# Fitting a nanobody to an EthD domain-containing protein

How do you cover a greasy patch when charged side chains stand all around it? That is the problem at this site on an EthD domain-containing protein from an unclassified Rhodococcus. Its helices and strands offer phenylalanine, leucine, isoleucine and valine, which favor burial, beside lysines and arginines, whose tips need water or a polar partner. Every structure and binding outcome here comes from computation rather than experiment.

Target: MVKLIILIKRRPDITHAEFRDRYERHASLALNYLKDVLIDYRRSYPVKEHPYMSAETGIEPSQFEYDVVTEMRLRSKEDLNVLFSILAEPKVKEVIRADGETFQDPTSIRILVCEEERSKLSDDTVTF

Starting nanobody: EVQLVESGGGLVQAGGSLRLSCVASGIIGDDQVMAWYRQPPGNERDWVATILGDYTGYADSVKGRFTVSRDNAKNTLYLQMNSLEPEDTATYYCWDEIRDIWGQGTLVTVSS

In silico complex, binder last:
């Protein structure tokens, strides 16, 4: 099981809300090309106002520098090669890049190839 | 701003080897996608290889003959090309896929 972790900052000229709205539409666009190779695709937007961090401690609400943590899960390194080959197609590359430039700072982007370990939980009805 | 400069191209006979270098003017880290593309005369750019951390991926036409690698201390990306064929004749470009930054290219000519 292979995971990509992608860290992105928004363009400085748009709000966090605008960034989230644009990226969710971008994710739908990306799935037109990637749905057959991805087994999971997630965007996690850091919470900016945390009561513990701002109200009680005097600490700034968020110090994490990225506006989203994106996860793409693939079955194998072979499927990762397929993902990169799809994104290398000139038409796909142009469409994805042009849309991404409307909301993301391309110089901020960081990508990690990860091996994922998951715990097996016996009861998913207990939550935090 | 990162700038990319390729070198190491030249004329080589079929069956020969070349090593291309791509020097970045800024830091390239393991968390940045770097790639090699090539443009055969009169054709579009074709993907050759990608490196991201320890991951390397290759186009089918070069698998087993080409190896991409990186030296982070020198901010340099390499493409080792072995068992060269006339069909490998192209201008080779280094590319930062996320930032859309291209080098100027280095010409490789493989003669029969």
């Amino acid at each position: 099981m292979v995971k990509l972790i992608i860290l992105i900052k928004r363009r400085p000229d748009i709000t966090h809300a605008e960034f989230r709205d644009r990226y969710e539409r971008h994710a739908s666009l990306a799935l037109n090309y990637l749905k057959d190779v991805l087994i999971d695709y997630r965007r996690s937007y850091p919470v900016k106002e945390h009561p513990y961090m701002s109200a009680e401690t005097g600490i700034e609400p968020s110090q994490f520098e990225y506006d989203v943590v994106t996860e793409m899960r693939l079955r194998s390194k072979e499927d990762l090669n397929v993902l990169f080959s799809i994104l290398a197609e000139p038409k796909v590359k142009e469409v994805i890049r042009a849309d991404g430039e409307t909301f993301q700072d391309p110089t901020s982007i960081r990508i990690l190839v990860c091996e994922e370990e998951r715990s097996k939980l016996s009861d998913d009805t207990v939550t935090f | 701003e990162v700038q990319l400069v390729e070198s190491g191209g030249g004329l080589v006979q079929a069956g020969g080897s070349l090593r291309l270098s791509c020097v970045a003017s800024g830091i390239i880290g393991d968390d940045q996608v770097m790639a090699w593309y090539r443009q055969p005369p009169g054709n579009e750019r074709d993907w050759v290889a990608t490196i991201l951390g320890d991951y390397t991926g290759y186009a089918d036409s070069v698998k087993g003959r080409f190896t991409v690698s990186r030296d982070n201390a020198k901010n340099t990306l390499y493409l080792q090309m072995n068992s060269l064929e006339p069909e490998d004749t192209a201008t080779y470009y280094c590319w930062d896929e996320i930032r859309d930054i291209w080098g100027q290219g280095t010409l490789v000519t493989v003669s029969s």

Numbering is sequential along each chain, without an antibody scheme. At the start, the binder's CDR2 loop lies against target L80, N81, F84, I111 and V113, while framework residue W47 rests on target S85 and A88. CDR1 meets the target strand at R110 and I111, and CDR3 reaches target K93, R97, I109 and I111. Each trial mutates the working design, meaning the best so far, and is compared with it.

1. D30M/G57D. Binder D30 only grazes target I111, and G57 scarcely reaches target N81. The pair ranks far worse. No reliable pose emerges, so there are no new contacts to interpret, and neither mutation can be singled out.

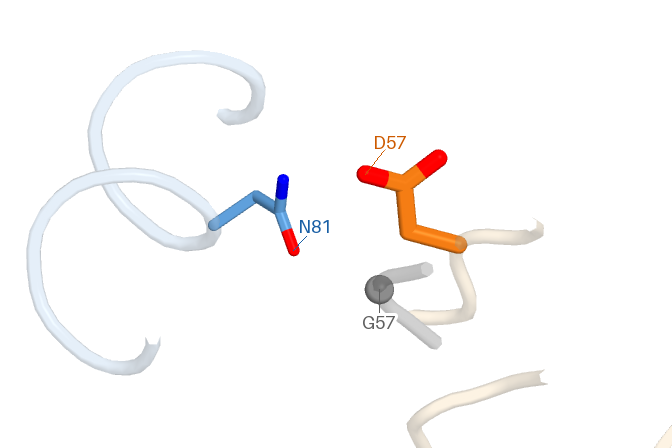
G57D beside target N81, with the old side chain in gray, the new one in orange and the target in blue. Here and below, any dashes link polar atoms that lie close in one sampled model; some don't hold up in repeat predictions, and the text doesn't count them.

2. V33F/Y58K. Binder V33 lightly touches target F84 and I111, while Y58 hydrogen bonds to target N81 through its backbone. The modelled interaction gets weaker. F33 packs against both hydrophobic residues and K58 keeps the backbone bond, but hydrogen bonds from binder D31 to target I111 and from binder Y55 to target N81 disappear. The larger ring may nudge its neighbors out of position.

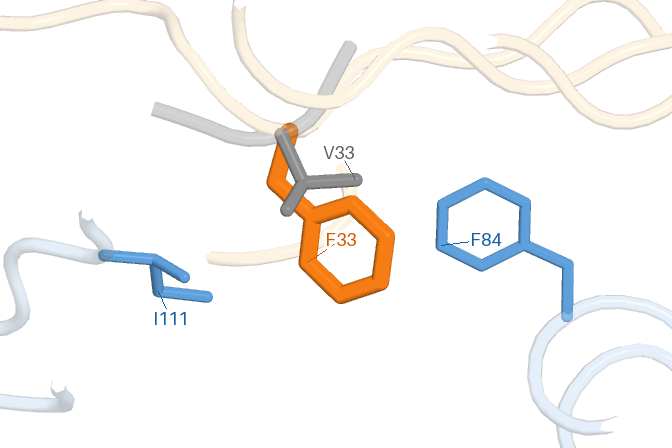
V33F with target F84 and I111.

3. G57H/D100N. Binder G57 sits just within reach of target N81; D100 forms a salt bridge with target R97, though it also lies near the negative E101. This combination is predicted to impair binding severely. H57 hydrogen bonds to target N81 and packs against N81, F84 and S85, but binder Y58 loses its backbone bond, and N100 touches R97 without a salt bridge. Either loss could matter. Both trials that replace G57 fare very poorly, hinting that glycine's small size or flexibility is useful.

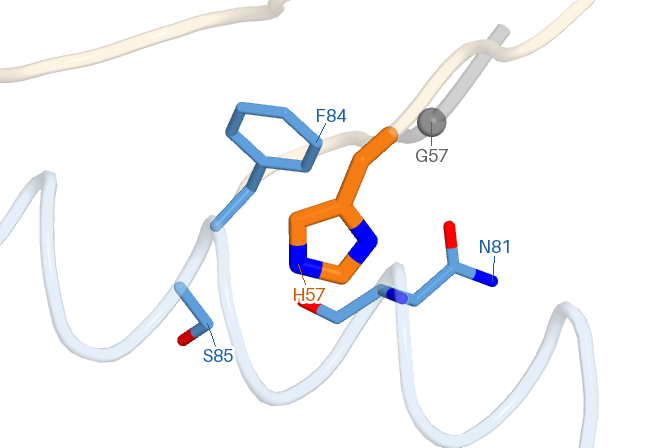
G57H with target N81, F84 and S85.

4. D31L/R99P. Binder D31 makes a salt bridge with target R110 and a backbone hydrogen bond with I111, while binder R99 holds a positive charge near that same arginine. The variant ranks better and becomes the working design. Neither new residue has a stable target contact in this model, although binder L52 now reaches target F84. Relief of charge repulsion, or a loop stiffened by proline, may outweigh the lost bonds, but the mutations' effects cannot be separated.

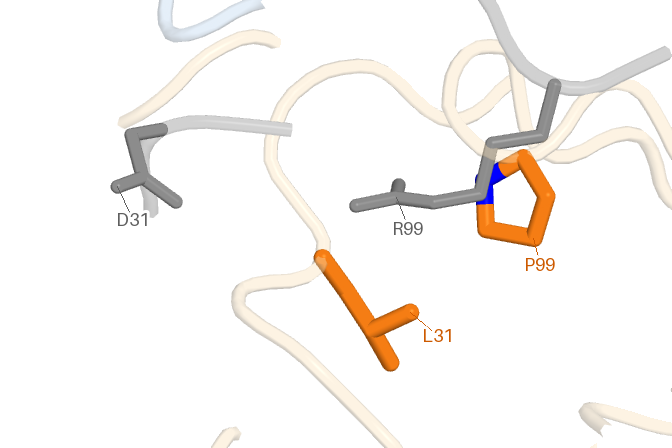
D31L/R99P with the old binder laid onto the new pose and no target residue close enough to draw.

5. Y55F. In the working design, binder Y55 lies against target K77, L80 and V113. Removing its hydroxyl is predicted to improve binding, and the mutation is carried forward. F55 keeps L80 and V113 and trades K77 for N81 and F84. A purely nonpolar ring probably settles more easily into this largely hydrophobic patch, having no hydroxyl to pull out of water.

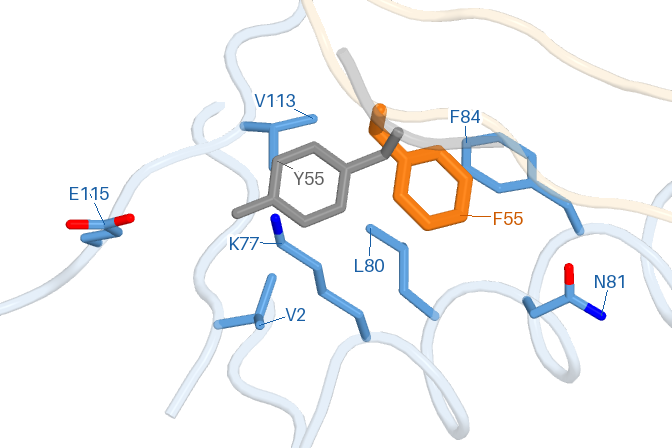
Y55F among target residues including K77, L80, N81, F84 and V113.

6. I98K. Binder I98 rests on target T107 and I109. With lysine here, the design ranks worse. K98 still touches I109 and shifts from T107 to P106, but a flexible, charged chain is likely a poorer match for these uncharged neighbors than compact isoleucine.

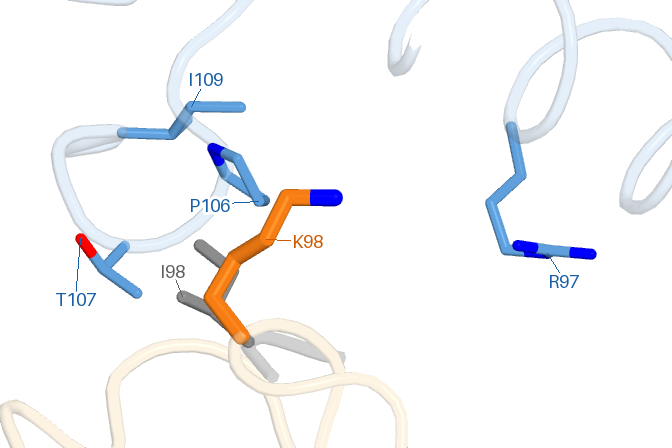
I98K with target R97, P106, T107 and I109.

7. E97T. Binder E97 makes only glancing contact with target I111. Predicted binding is essentially unchanged, so the working design keeps its glutamate. T97 finds no lasting partner, which suggests that the negative charge contributes little here.

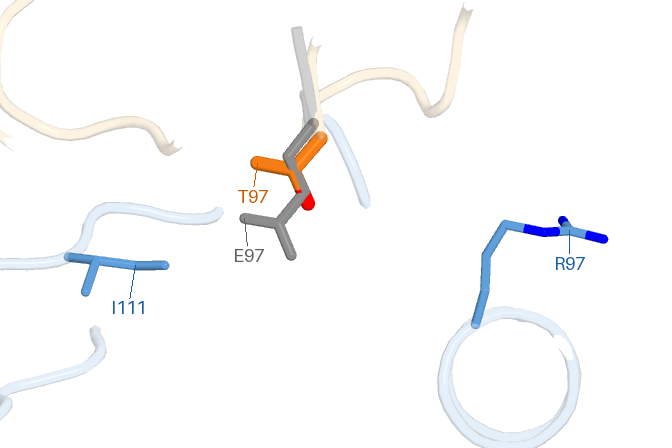
Binder mutation E97T with target R97 and I111.

8. E97L. The same glutamate, at the edge of target I111, becomes leucine. The modelled interaction weakens. L97 hardly touches I111 either, while binder F55 loses its packing against target N81 and binder D100 against target R97. Since threonine is tolerated, these disturbances are a likelier cause than the missing charge.

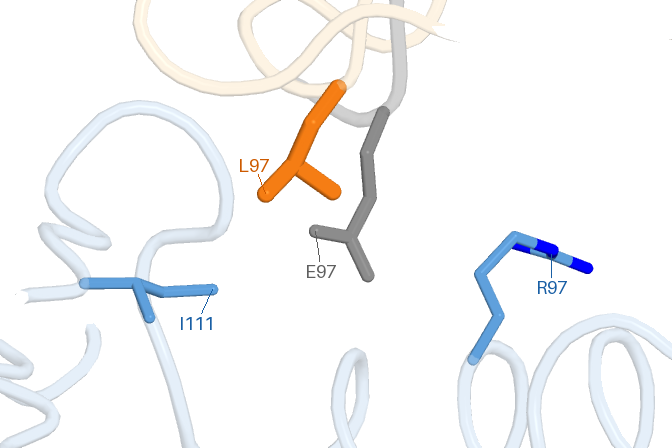
Binder mutation E97L with target R97 and I111.

9. Y58R. Binder Y58 engages target N81 through a backbone hydrogen bond. The variant ranks about the same and is not kept. R58 makes the same bond, as one might expect of a contact that does not use the side chain.

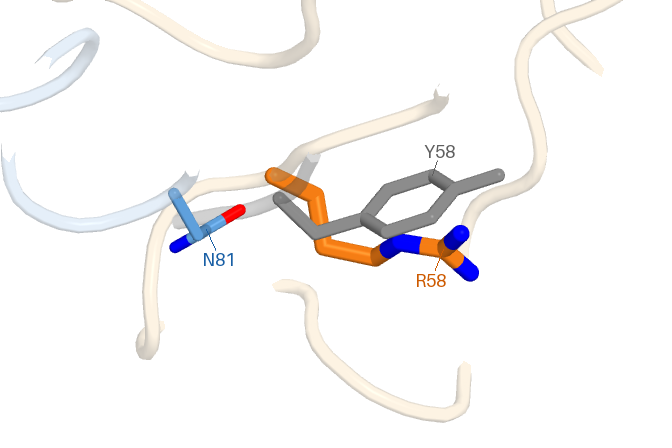
Y58R beside target N81.

10. Q32Y/W95I/E97Y. Binder Q32 has no consistent partner, W95 leans on target K93, and E97 brushes target I111. Together the mutations are predicted to impair binding. Y32 packs against target I111 and L112, and Y97 takes over K93 as I95 loses contact. Binder Y37 gains a hydrogen bond to the backbone of target A88, while binder I98 leaves target T107. These mostly added contacts do not explain the decline.

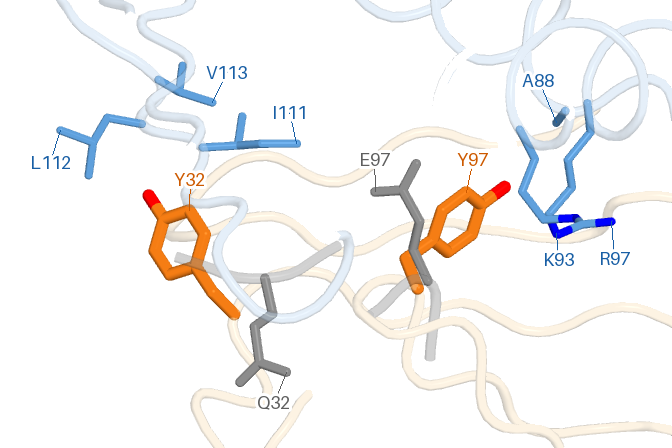
Q32Y/E97Y with target A88, K93, R97, I111, L112 and V113.

11. T50L. Binder T50 sits against target F84. The modelled interaction holds about steady, and threonine stays. L50 touches the same ring and nothing new, so its extra hydrophobic surface apparently adds little.

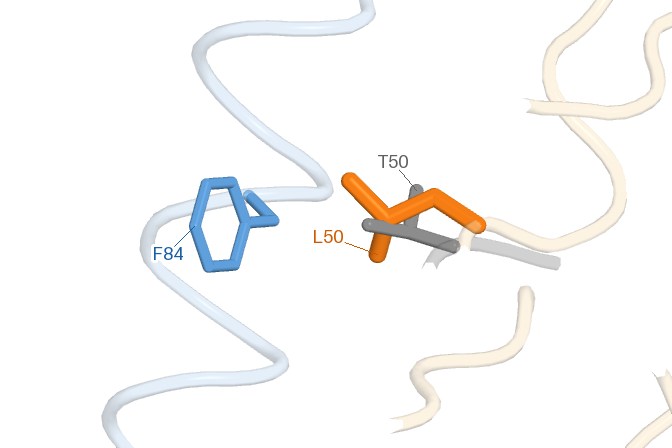
T50L beside target F84.

12. Q32Y/E97Y. Tyrosines again replace the binder's unengaged Q32 and its E97, which skims target I111, this time with W95 in place. The design ranks far worse. Y32 finds no steady partner, Y97 lies against target R97 and I109, and binder F55 loses target N81. Comparison with trial 10 suggests that bulky W95 keeps Y97 from a more suitable place beside target K93.

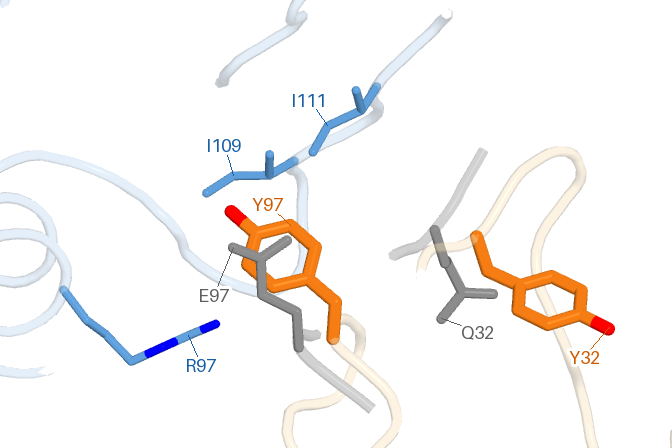
Q32Y/E97Y with target R97, I109 and I111.

13. T50Y. The binder threonine that touches target F84 becomes an aromatic residue. The modelled interaction gets much weaker. Y50 packs against target N81 and F84 and hydrogen bonds to N81, but binder F55 loses both residues and binder Y58 loses its backbone bond. Leucine fits here, so tyrosine probably exceeds the available room and displaces its neighbors.

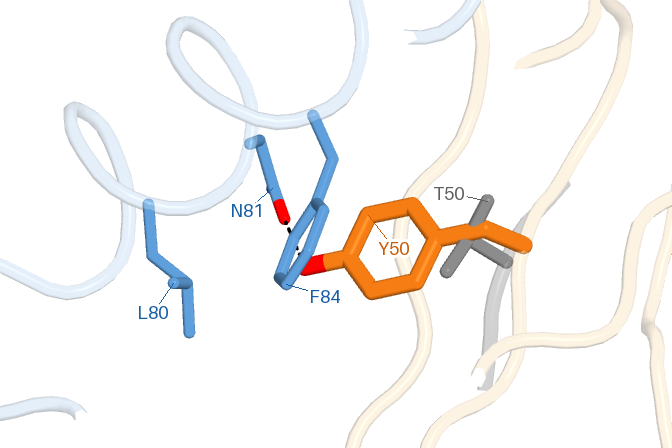
T50Y with target L80, N81 and F84.

14. F55I/Y58H/I98L. Binder F55 covers target L80, N81, F84 and V113, Y58 bonds to target N81, and I98 contacts target T107 and I109. The trio is predicted to impair binding greatly. I55 retains only L80 and V113, H58 preserves the backbone bond, and L98 meets target P106 and I109. Losing the ring's reach across the helix is a plausible cause, though no variant tests it alone.

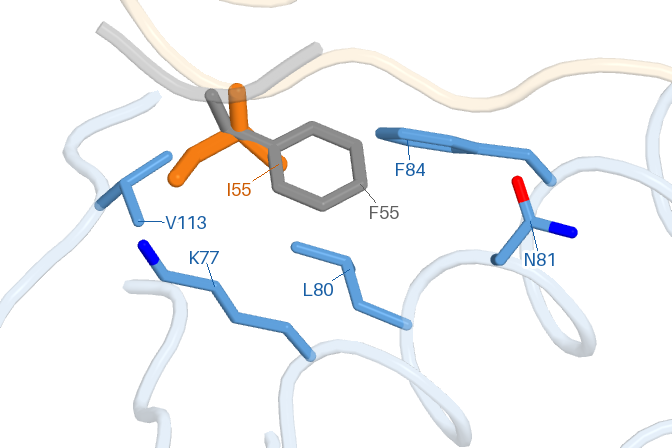
F55I with target K77, L80, N81, F84 and V113.

15. D30Y/L31I. Binder D30 is marginally in contact with target I111. L31, in the current working design, packs against target R110 and L112 and pairs its backbone with that of I111. The result ranks worse. Y30 reaches R110, but I31 has no stable contact, so the cost may come from losing the packing and backbone pairing along this strand.

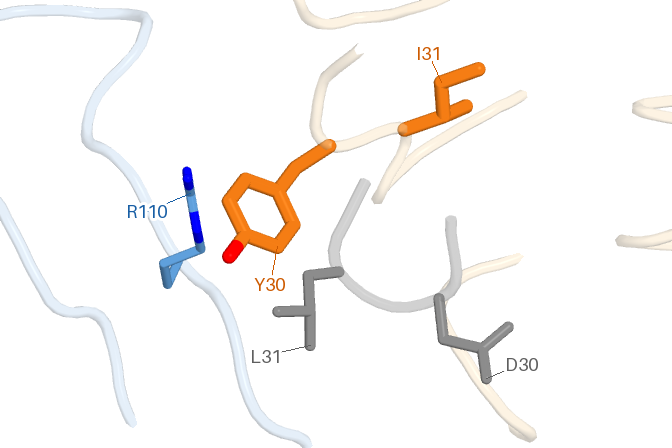
D30Y/L31I near target R110, with the old binder laid onto the new pose.

16. Q32R/W95I/E97Y. Once more, binder Q32 lacks a partner, W95 touches target K93, and E97 grazes target I111. The modelled interaction gets stronger, and all three mutations are kept. I95 makes no steady contact, while Y97 packs against target L87 and K93 and hydrogen bonds to the L87 backbone. Binder Y37 bonds to the backbone of target A88, and binder I98 and P99 meet target P106. Shrinking residue 95 may make room for Y97. Only residue 32 differs from trial 10, so arginine outperforms tyrosine in this setting, yet its position near the like-charged target R110 does not explain why.

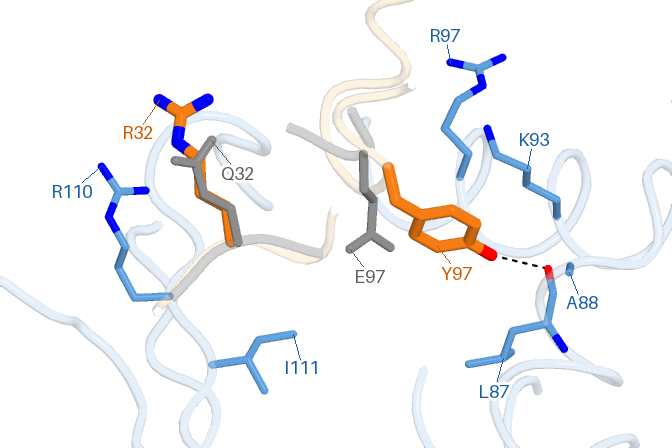
Q32R/E97Y with target L87, A88, K93, R97, R110 and I111.

The best design overall comes from trial 16. It carries D31L/Q32R/Y55F/W95I/E97Y/R99P, ranks far better than the starting nanobody and has a confidently predicted interface.

Final nanobody: EVQLVESGGGLVQAGGSLRLSCVASGIIGDLRVMAWYRQPPGNERDWVATILGDFTGYADSVKGRFTVSRDNAKNTLYLQMNSLEPEDTATYYCIDYIPDIWGQGTLVTVSS

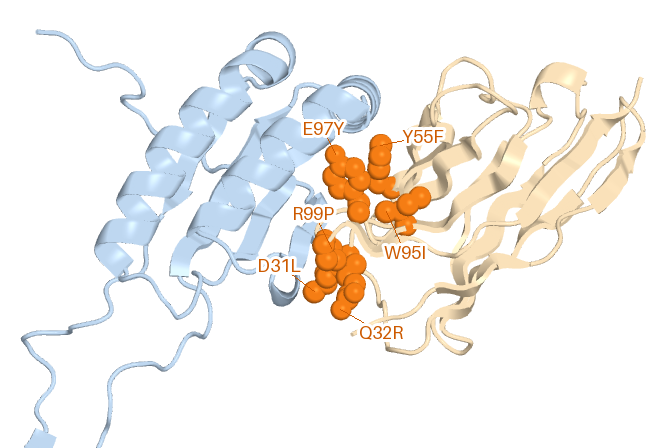
The final complex, with the target in pale blue, the binder in pale orange and side chains that differ from the start as orange spheres.

So what does this target want? Over its hydrophobic patch of L80, F84, I111 and V113, the predictions favor nonpolar side chains that fit without crowding. Phenylalanine at binder position 55 has the clearest support, with L52 and V33 alongside it. Position 50 accepts threonine or leucine, and position 58, which bonds through its backbone, accepts tyrosine or arginine. Framework residues Y37 and W47 extend the interface to target A88.

Around that patch, the predictions favor binder L31 along the target strand, isoleucine over lysine at 98, and P99 as introduced together with L31. Binder Y97 is favored against target L87 and K93, but only in the company of R32 and I95 among the combinations tried. Binder D100 supplies a negative partner for target K93 in the final model.

The predictions argue against tyrosine at binder position 50 and, less certainly because the mutations came in groups, against replacing G57, enlarging V33 or removing the ring at 55. Above all, they favor protecting existing contacts, since a side chain that gains its own while displacing its neighbors' often leaves the design ranked lower.